User: How does this starting minibinder sit on its target, a hemerythrin-like domain-containing protein?

Starting design: LRELLSEEEWKKVKKIIEDWLEVQVNIAKFRGRGNEKGLEKELREIREQLEEAIEEIKKWVKENR

Target: MGHGGDVIAELTTDHGEVEEMFGEIEALPSGDPRRKECVDKVTIELVRHSVAEEAYLYPAVREHVPDGDAIADRELEDHAEAERTLKALERCEADDPDFDLLITQLMTEIRAHIRDEEENLFPRLRASCSAEALNSLGDKVRTAKKTAPTRPHPAAPDTPPANKLLAPGMGLVDRMRDALSGRGKDD

A model of the two together, with the target as the first chain:
Amino acid sequence: MGHGGDVIAELTTDHGEVEEMFGEIEALPSGDPRRKECVDKVTIELVRHSVAEEAYLYPAVREHVPDGDAIADRELEDHAEAERTLKALERCEADDPDFDLLITQLMTEIRAHIRDEEENLFPRLRASCSAEALNSLGDKVRTAKKTAPTRPHPAAPDTPPANKLLAPGMGLVDRMRDALSGRGKDD
Amino acid sequence: LRELLSEEEWKKVKKIIEDWLEVQVNIAKFRGRGNEKGLEKELREIREQLEEAIEEIKKWVKENR
């Protein structure tokens, strides 16, 4: 489903979708293999979301928002922390002893990050940018999300899935194949 | 790569590559602020990823056309 609106609306909708996925994970019992399936789905969405933020949102914060460098640096640190947790989760199965701990860690990290963006960063960005600039950033963010991988890649038994899922080049190859094979015409 | 594709196919692929490059370069500049050696490393890695992706798609085109 395509989002719409300015950058703040677009990213706030992403945040809501992530919270829904966290809710689905929390509703499943410990050890259920469907928890891993949900974690894989939320990983893709978090990567897509983070790519768009680092490519367009945070640079705009540095440029337009007073104290924007400090804000953007903090958000980048949050992304690095979450990325480490996501990489650890990719190595875990749902029945791994560390899985529940890593999920709890991920949810804590992401929920705090979202709260800071929605309560601190977004209001400051709206105060500093014209409506037209925010709409333009929204278009850029939607485009940037398309550069990330569109689905989990099945791992070989001894190859970590995280390296393939988070590698930006995999999304590039996938998109080129889709364009040349006719998939994605309905985008 | 261009020589393997029709003009229409090239326009689509070129756009995809350009969008991807813009995103990756923006991220590298954002992450690499104040660290010129880190930025150079990131840009080199981006070039390597593009070269690998181009080789992969060229192989796919030759095998599927």

Expert: Its two helices lie against the target's stretch from Pro168 to Ser181. Binder Val13, Ile16, Ile17, Trp20, Ala53, Ile57 and Trp60 cover a hydrophobic strip formed by target Leu172, Met176 and Leu180. The far end of the first helix reaches a second patch around target Glu54 and Arg62. All structures here are predicted, and changes in binding are computed from them rather than measured.

User: What does the binder edit Glu40Lys do?

Expert: Glu40, in the second helix, has no lasting contact with the target. Predicted binding is essentially unchanged. Lysine finds no partner either, which probably explains why the charge reversal is tolerated. The starting design remains the template, the best design so far and the basis of each new variant.

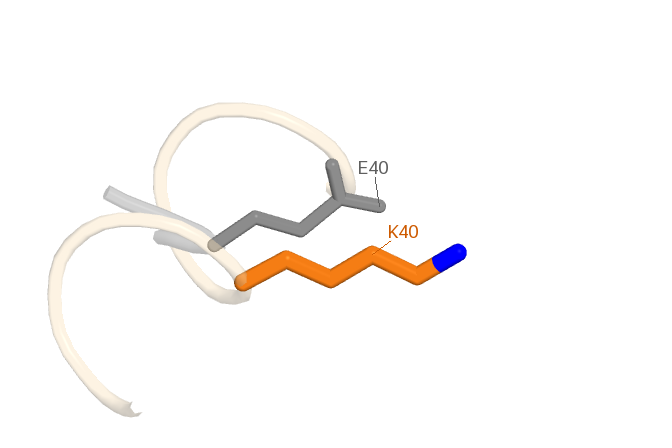
Glu40Lys, with the old side chain gray and the new one orange; target residues, otherwise blue, are too distant to appear. These views use one predicted model apiece and draw its polar contacts as dashes; the text follows the consensus of the predictions, so the two can differ.

User: And Ile27Tyr/Arg31His?

Expert: In the first helix, Ile27 rests on target Val51, Glu54 and Ala55, while Arg31 forms a salt bridge with Glu54 and touches Leu76. The predicted loss is large. This variant cannot be placed reliably on the target, so crowding by tyrosine and a broken salt bridge are only possible explanations.

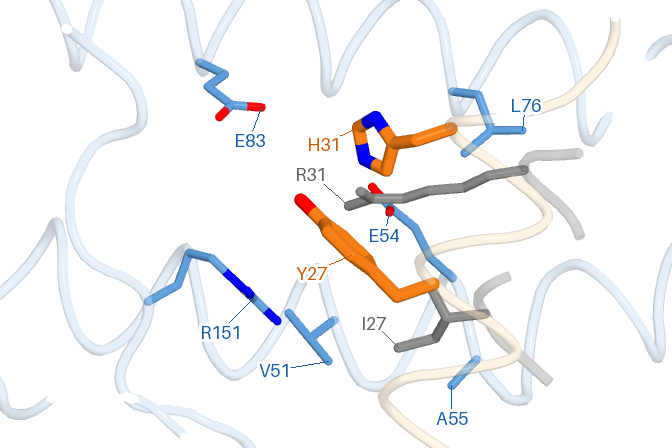
Ile27Tyr/Arg31His, with target Val51, Glu54, Ala55 and Leu76.

User: What about Arg33His?

Expert: Arg33, in the loop, forms salt bridges with target Asp69 and Asp73 but lies against the positively charged Arg62. The edit brings a predicted gain and enters the template. Histidine holds no steady contact, while binder Val23 picks up target Lys146 and binder Ile27 picks up target Thr143. Relief of charge repulsion may outweigh the lost salt bridges.

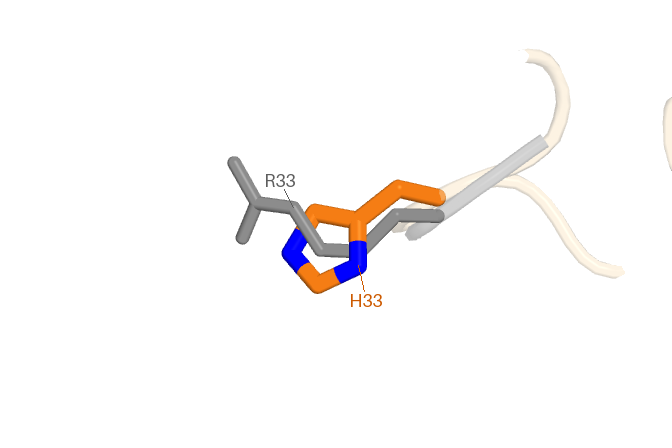
Arg33His, with no target residue near enough to draw.

User: How does Gln49Tyr fare?

Expert: Gln49, in the second helix, grazes target Leu165, Pro168 and Gly169. A loss is predicted. Tyrosine lies against target Pro160, Gly169 and Leu172, but the binder shifts and its Val23 leaves target Lys146 and Thr147. Accommodating the ring may cost packing elsewhere.

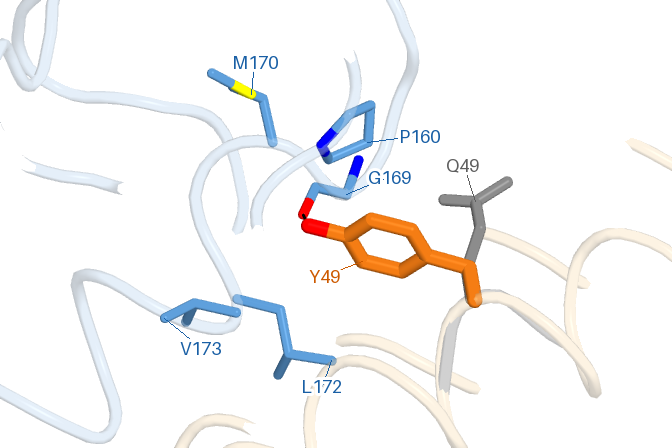
Gln49Tyr, with target Pro160, Gly169 and Leu172.

User: What happens with Lys29Tyr/Leu50Gly?

Expert: Lys29, in the first helix, has no steady partner, and Leu50, in the second, only brushes target Leu172. Together the edits give a large predicted loss. Contacts at both positions stay as they were. Glycine may destabilize the helix, though the pair does not isolate its effect.

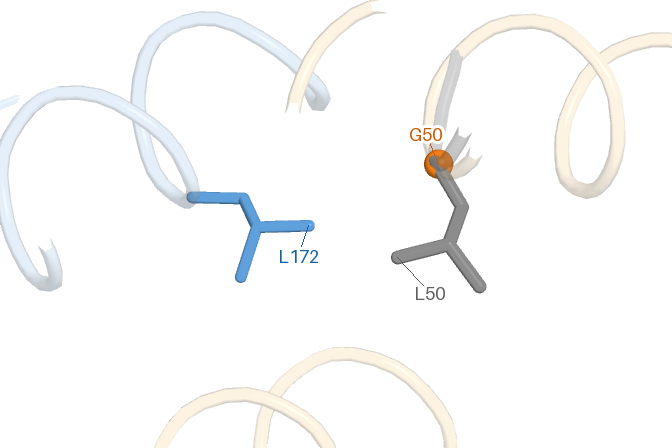
Leu50Gly beside target Leu172.

User: And Ile27Phe?

Expert: In this template, Ile27 touches target Thr143. The model predicts a large loss. Phenylalanine touches the same threonine, so the contacts do not explain it; a bulky ring may fit this site poorly.

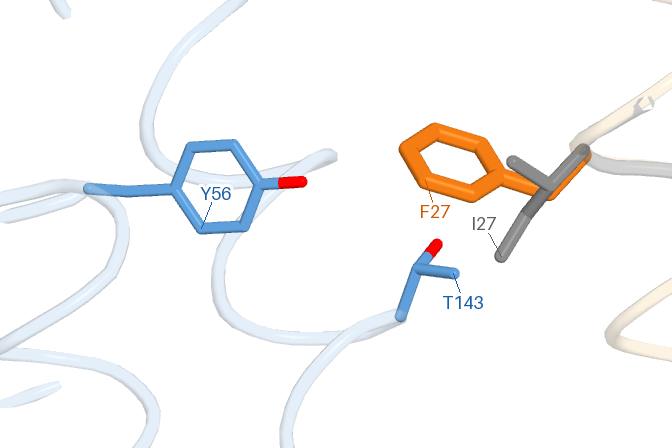
Ile27Phe, with target Tyr56 and Thr143.

User: What does Ile16Gln/Gln24His do?

Expert: Both sit in the first helix, Ile16 against target Arg175 and Met176, and Gln24 against target Pro168. The result is a large predicted loss. His24 keeps its proline contact, but Gln16 retains only the arginine. Uncovering the hydrophobic methionine is a plausible cause, although either edit could contribute.

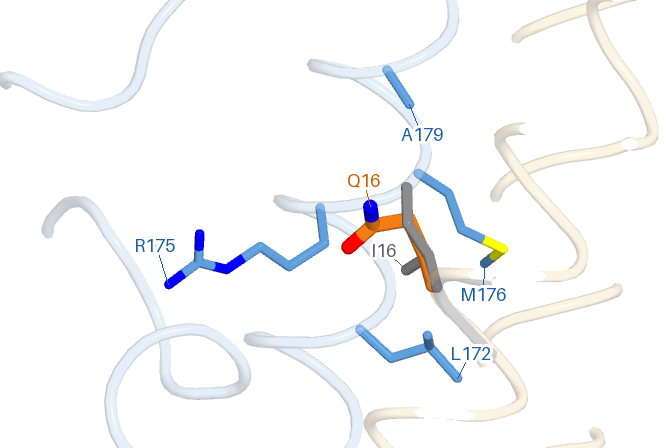
Ile16Gln, with target Leu172, Arg175, Met176 and Ala179.

User: What about Leu50Ala?

Expert: Leu50 makes only glancing contact with target Leu172. Shortening it gives a predicted loss. Alanine keeps that faint contact, suggesting that the longer side chain matters for supporting the binder's own fold.

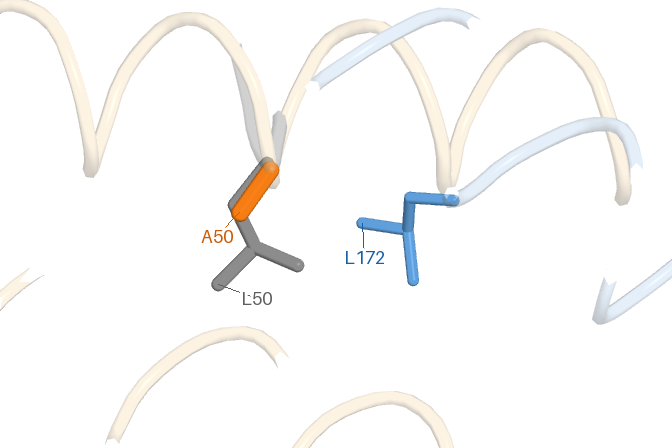
Leu50Ala beside target Leu172.

User: And Val13Ala/Trp60Asn?

Expert: Val13, in the first helix, meets target Met176 and Leu180; Trp60, in the second, covers target Arg177 and Leu180. This variant shows a predicted loss. The binder shifts, Ala13 keeps only the methionine, and Asn60 just skims target Val173 and Arg177. Both smaller residues give up Leu180, which may account for the result.

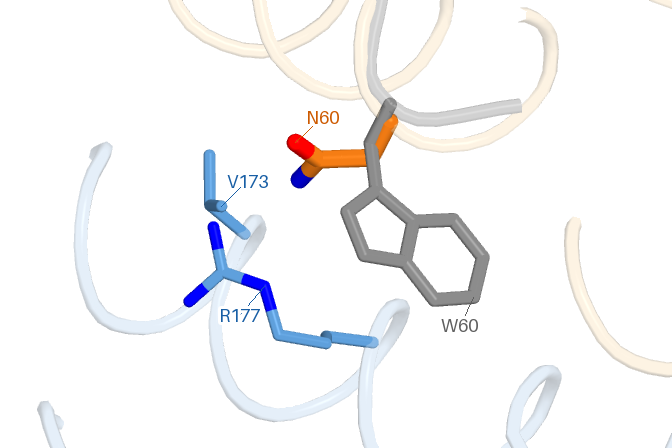
Trp60Asn, with target Val173 and Arg177.

User: How does Glu9Ile/Ala53Tyr fare?

Expert: Glu9, in the first helix, leans on target Leu180, and Ala53, in the second, on target Leu172. A large loss is computed. Ile9 scarcely reaches target Ala179 and Leu180, while Tyr53 spreads over target Gly169, Leu172 and Val173. The binder moves and its Ile16 leaves target Met176, perhaps because the ring acts as a wedge.

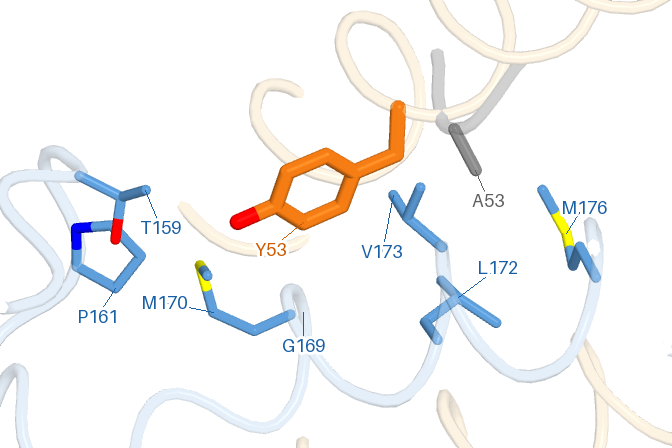
Ala53Tyr, with target Gly169, Leu172, Val173 and Met176.

User: What happens with Trp60Gln?

Expert: Trp60 lies across target Arg177 and Leu180. Replacing it causes a large predicted loss. Glutamine hydrogen-bonds to the arginine, but both it and binder Ile57 lose the leucine. One polar bond apparently cannot replace the ring's broad packing surface.

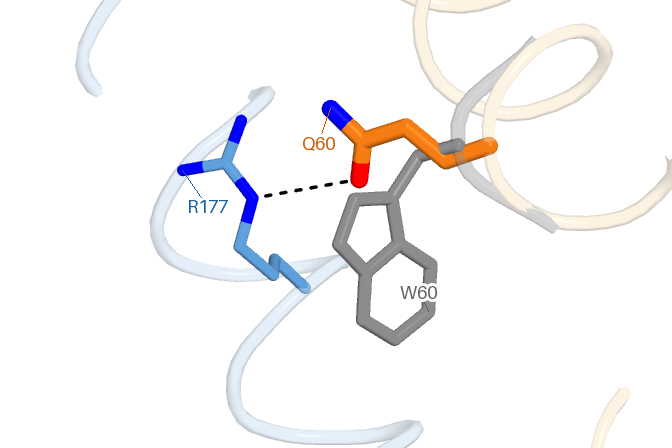
Trp60Gln beside target Arg177.

User: And Gln24Ala/Leu50Phe?

Expert: Gln24 rests on target Pro168, and Leu50 grazes target Leu172. The prediction is a large loss. Ala24 loses the proline, Phe50 adds no contact, and the binder shifts. Lost packing, an awkward ring or both could be responsible.

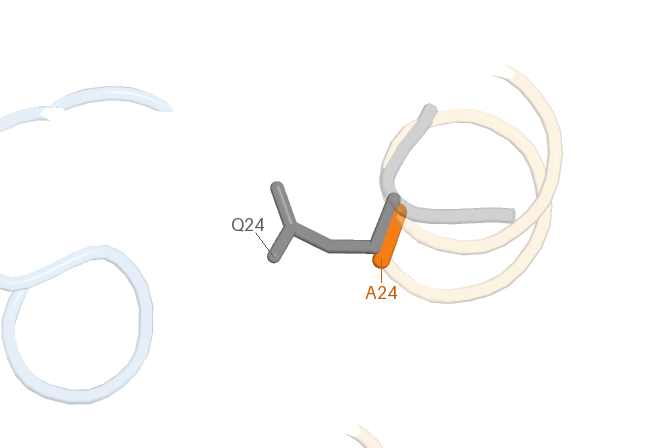
Gln24Ala, with no target residue close enough to show.

User: What about Gln49Glu/Leu50Ile?

Expert: Gln49 lightly touches target Leu165, Pro168 and Gly169, as Leu50 does target Leu172. The pair produces a large predicted loss. Glu49 brushes only the proline and glycine, and Ile50 has no steady contact. These small changes explain little, though the new charge or isoleucine's lower preference for helices might matter.

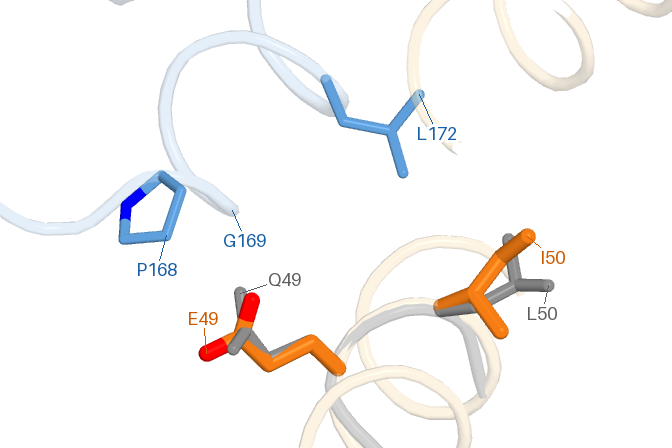
Gln49Glu/Leu50Ile, with target Pro168, Gly169 and Leu172.

User: What does Leu5Gln do?

Expert: Leu5, in the loop before the first helix, sits against target Leu180. The edit leads to a predicted loss. Glutamine makes no lasting contact, probably because a polar side chain prefers water to that hydrophobic surface.

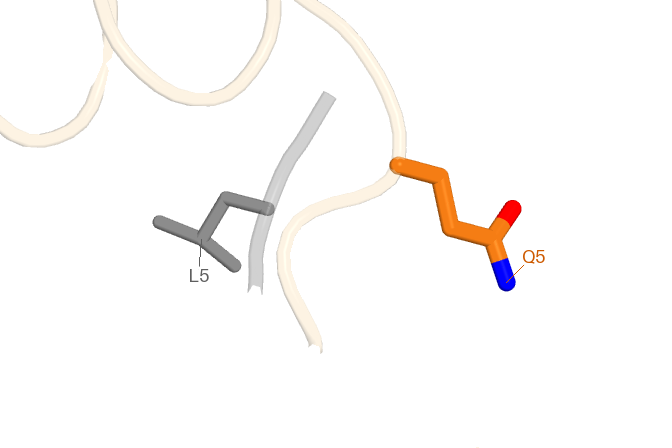
Leu5Gln, with no target residue within drawing range.

User: And Ala53Tyr by itself?

Expert: Ala53 fits against target Leu172. There is a predicted loss, milder than when paired with Glu9Ile. Tyrosine touches target Gly169, Leu172 and Val173 and hydrogen-bonds to the glycine's backbone. Despite these added contacts, a small residue seems to let the helix seat better.

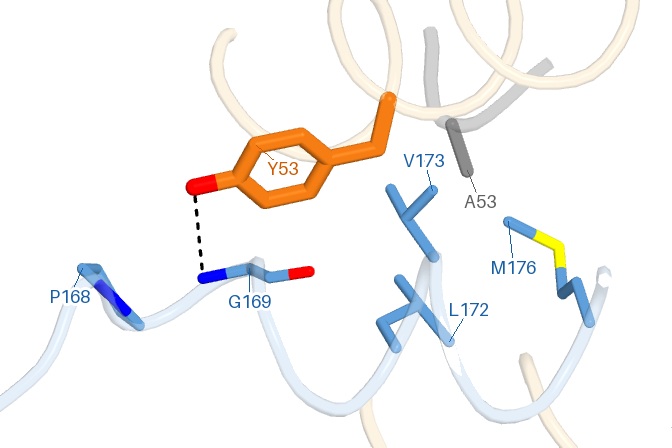
Ala53Tyr, with target Pro168, Gly169, Leu172 and Val173.

User: How does Ile27Glu/Leu50Met fare?

Expert: Ile27 meets target Thr143, and Leu50 skims target Leu172. A gain is predicted, and both edits join Arg33His in the template. The new residues keep the same partners, so contacts offer no clear explanation. Glutamate may suit the polar surroundings of the threonine, and flexible methionine may preserve leucine's supporting role, but neither can be credited separately.

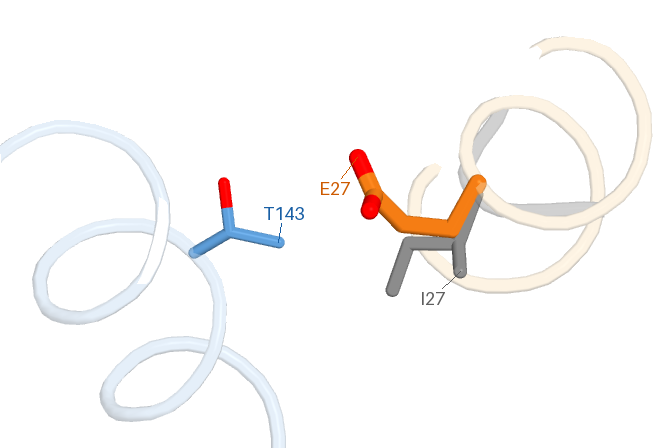
Ile27Glu beside target Thr143.

User: What happens with Glu9Met?

Expert: Glu9 touches target Leu180. The variant suffers a large predicted loss. Methionine keeps that contact, leaving the cause unclear. Glutamate's charge may help stabilize the start of the binder's first helix.

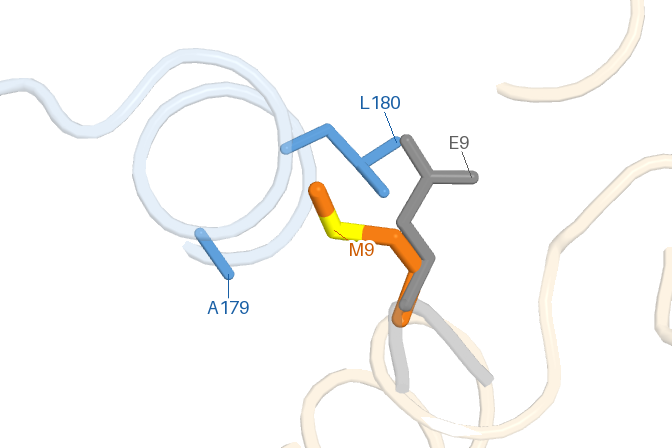
Glu9Met, with target Ala179 and Leu180.

User: And Asn35Ser/Glu56Lys?

Expert: Asn35, in the loop, has no steady partner, while Glu56, in the second helix, rests on target Val173. Predicted binding holds about level, so the template stays. Ser35 remains free and Lys56 keeps the valine contact, which probably depends more on the side chain's carbon stem than on its charge.

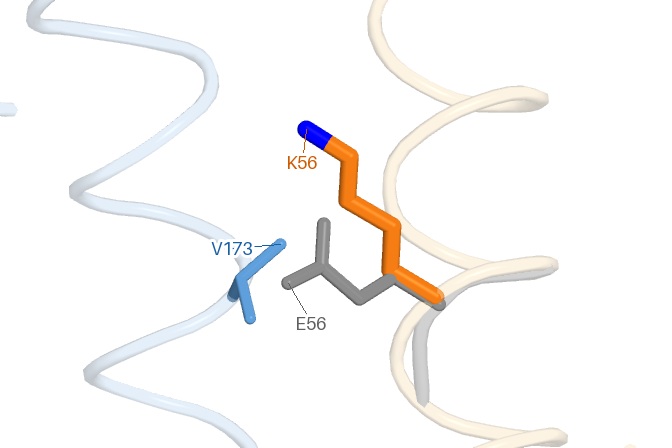
Glu56Lys beside target Val173.

User: Which design comes out best overall?

Expert: The one carrying Ile27Glu/Arg33His/Leu50Met, which shows a large predicted gain over the start and a confidently modelled interface.

Its sequence: LRELLSEEEWKKVKKIIEDWLEVQVNEAKFRGHGNEKGLEKELREIREQMEEAIEEIKKWVKENR

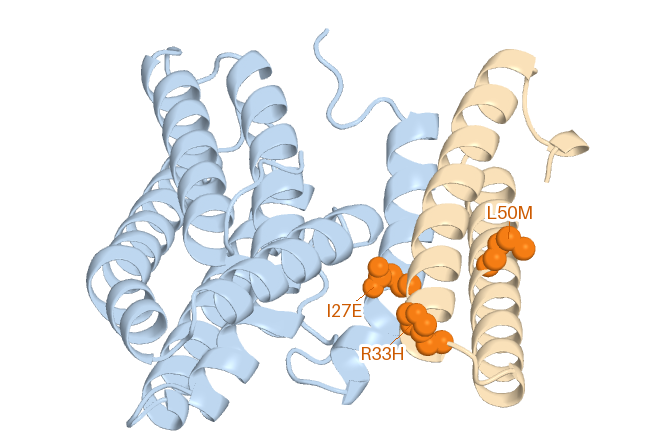
The final complex, with the target pale blue, the binder pale orange and side chains that differ from the start as orange spheres.

User: What does this target want from a binder?

Expert: The predictions favor hydrophobic cover over target Leu172, Met176 and Leu180, supplied by binder Leu5, Val13, Ile16, Ile17 and Ile57, a small Ala53 and a broad Trp60. Binder Trp20 spans target Thr147, Pro168 and Leu172 and hydrogen-bonds to the proline's backbone, with binder Val23 and Gln24 packing alongside. The case for Ile17, Trp20, Val23 and Ile57 rests on contacts alone, since no variant changes them.

Around that core, the predictions favor keeping the binder's Glu9 and Gln49, choosing histidine over arginine at 33, and pairing Glu27 with Met50. Binder positions 40 and 56 appear to tolerate charge reversal. The predictions disfavor aromatic rings at 27, 49 and 53, a very short side chain at 50, and polar replacements for the hydrophobic residues covering the strip, even when an edit adds a contact or a hydrogen bond.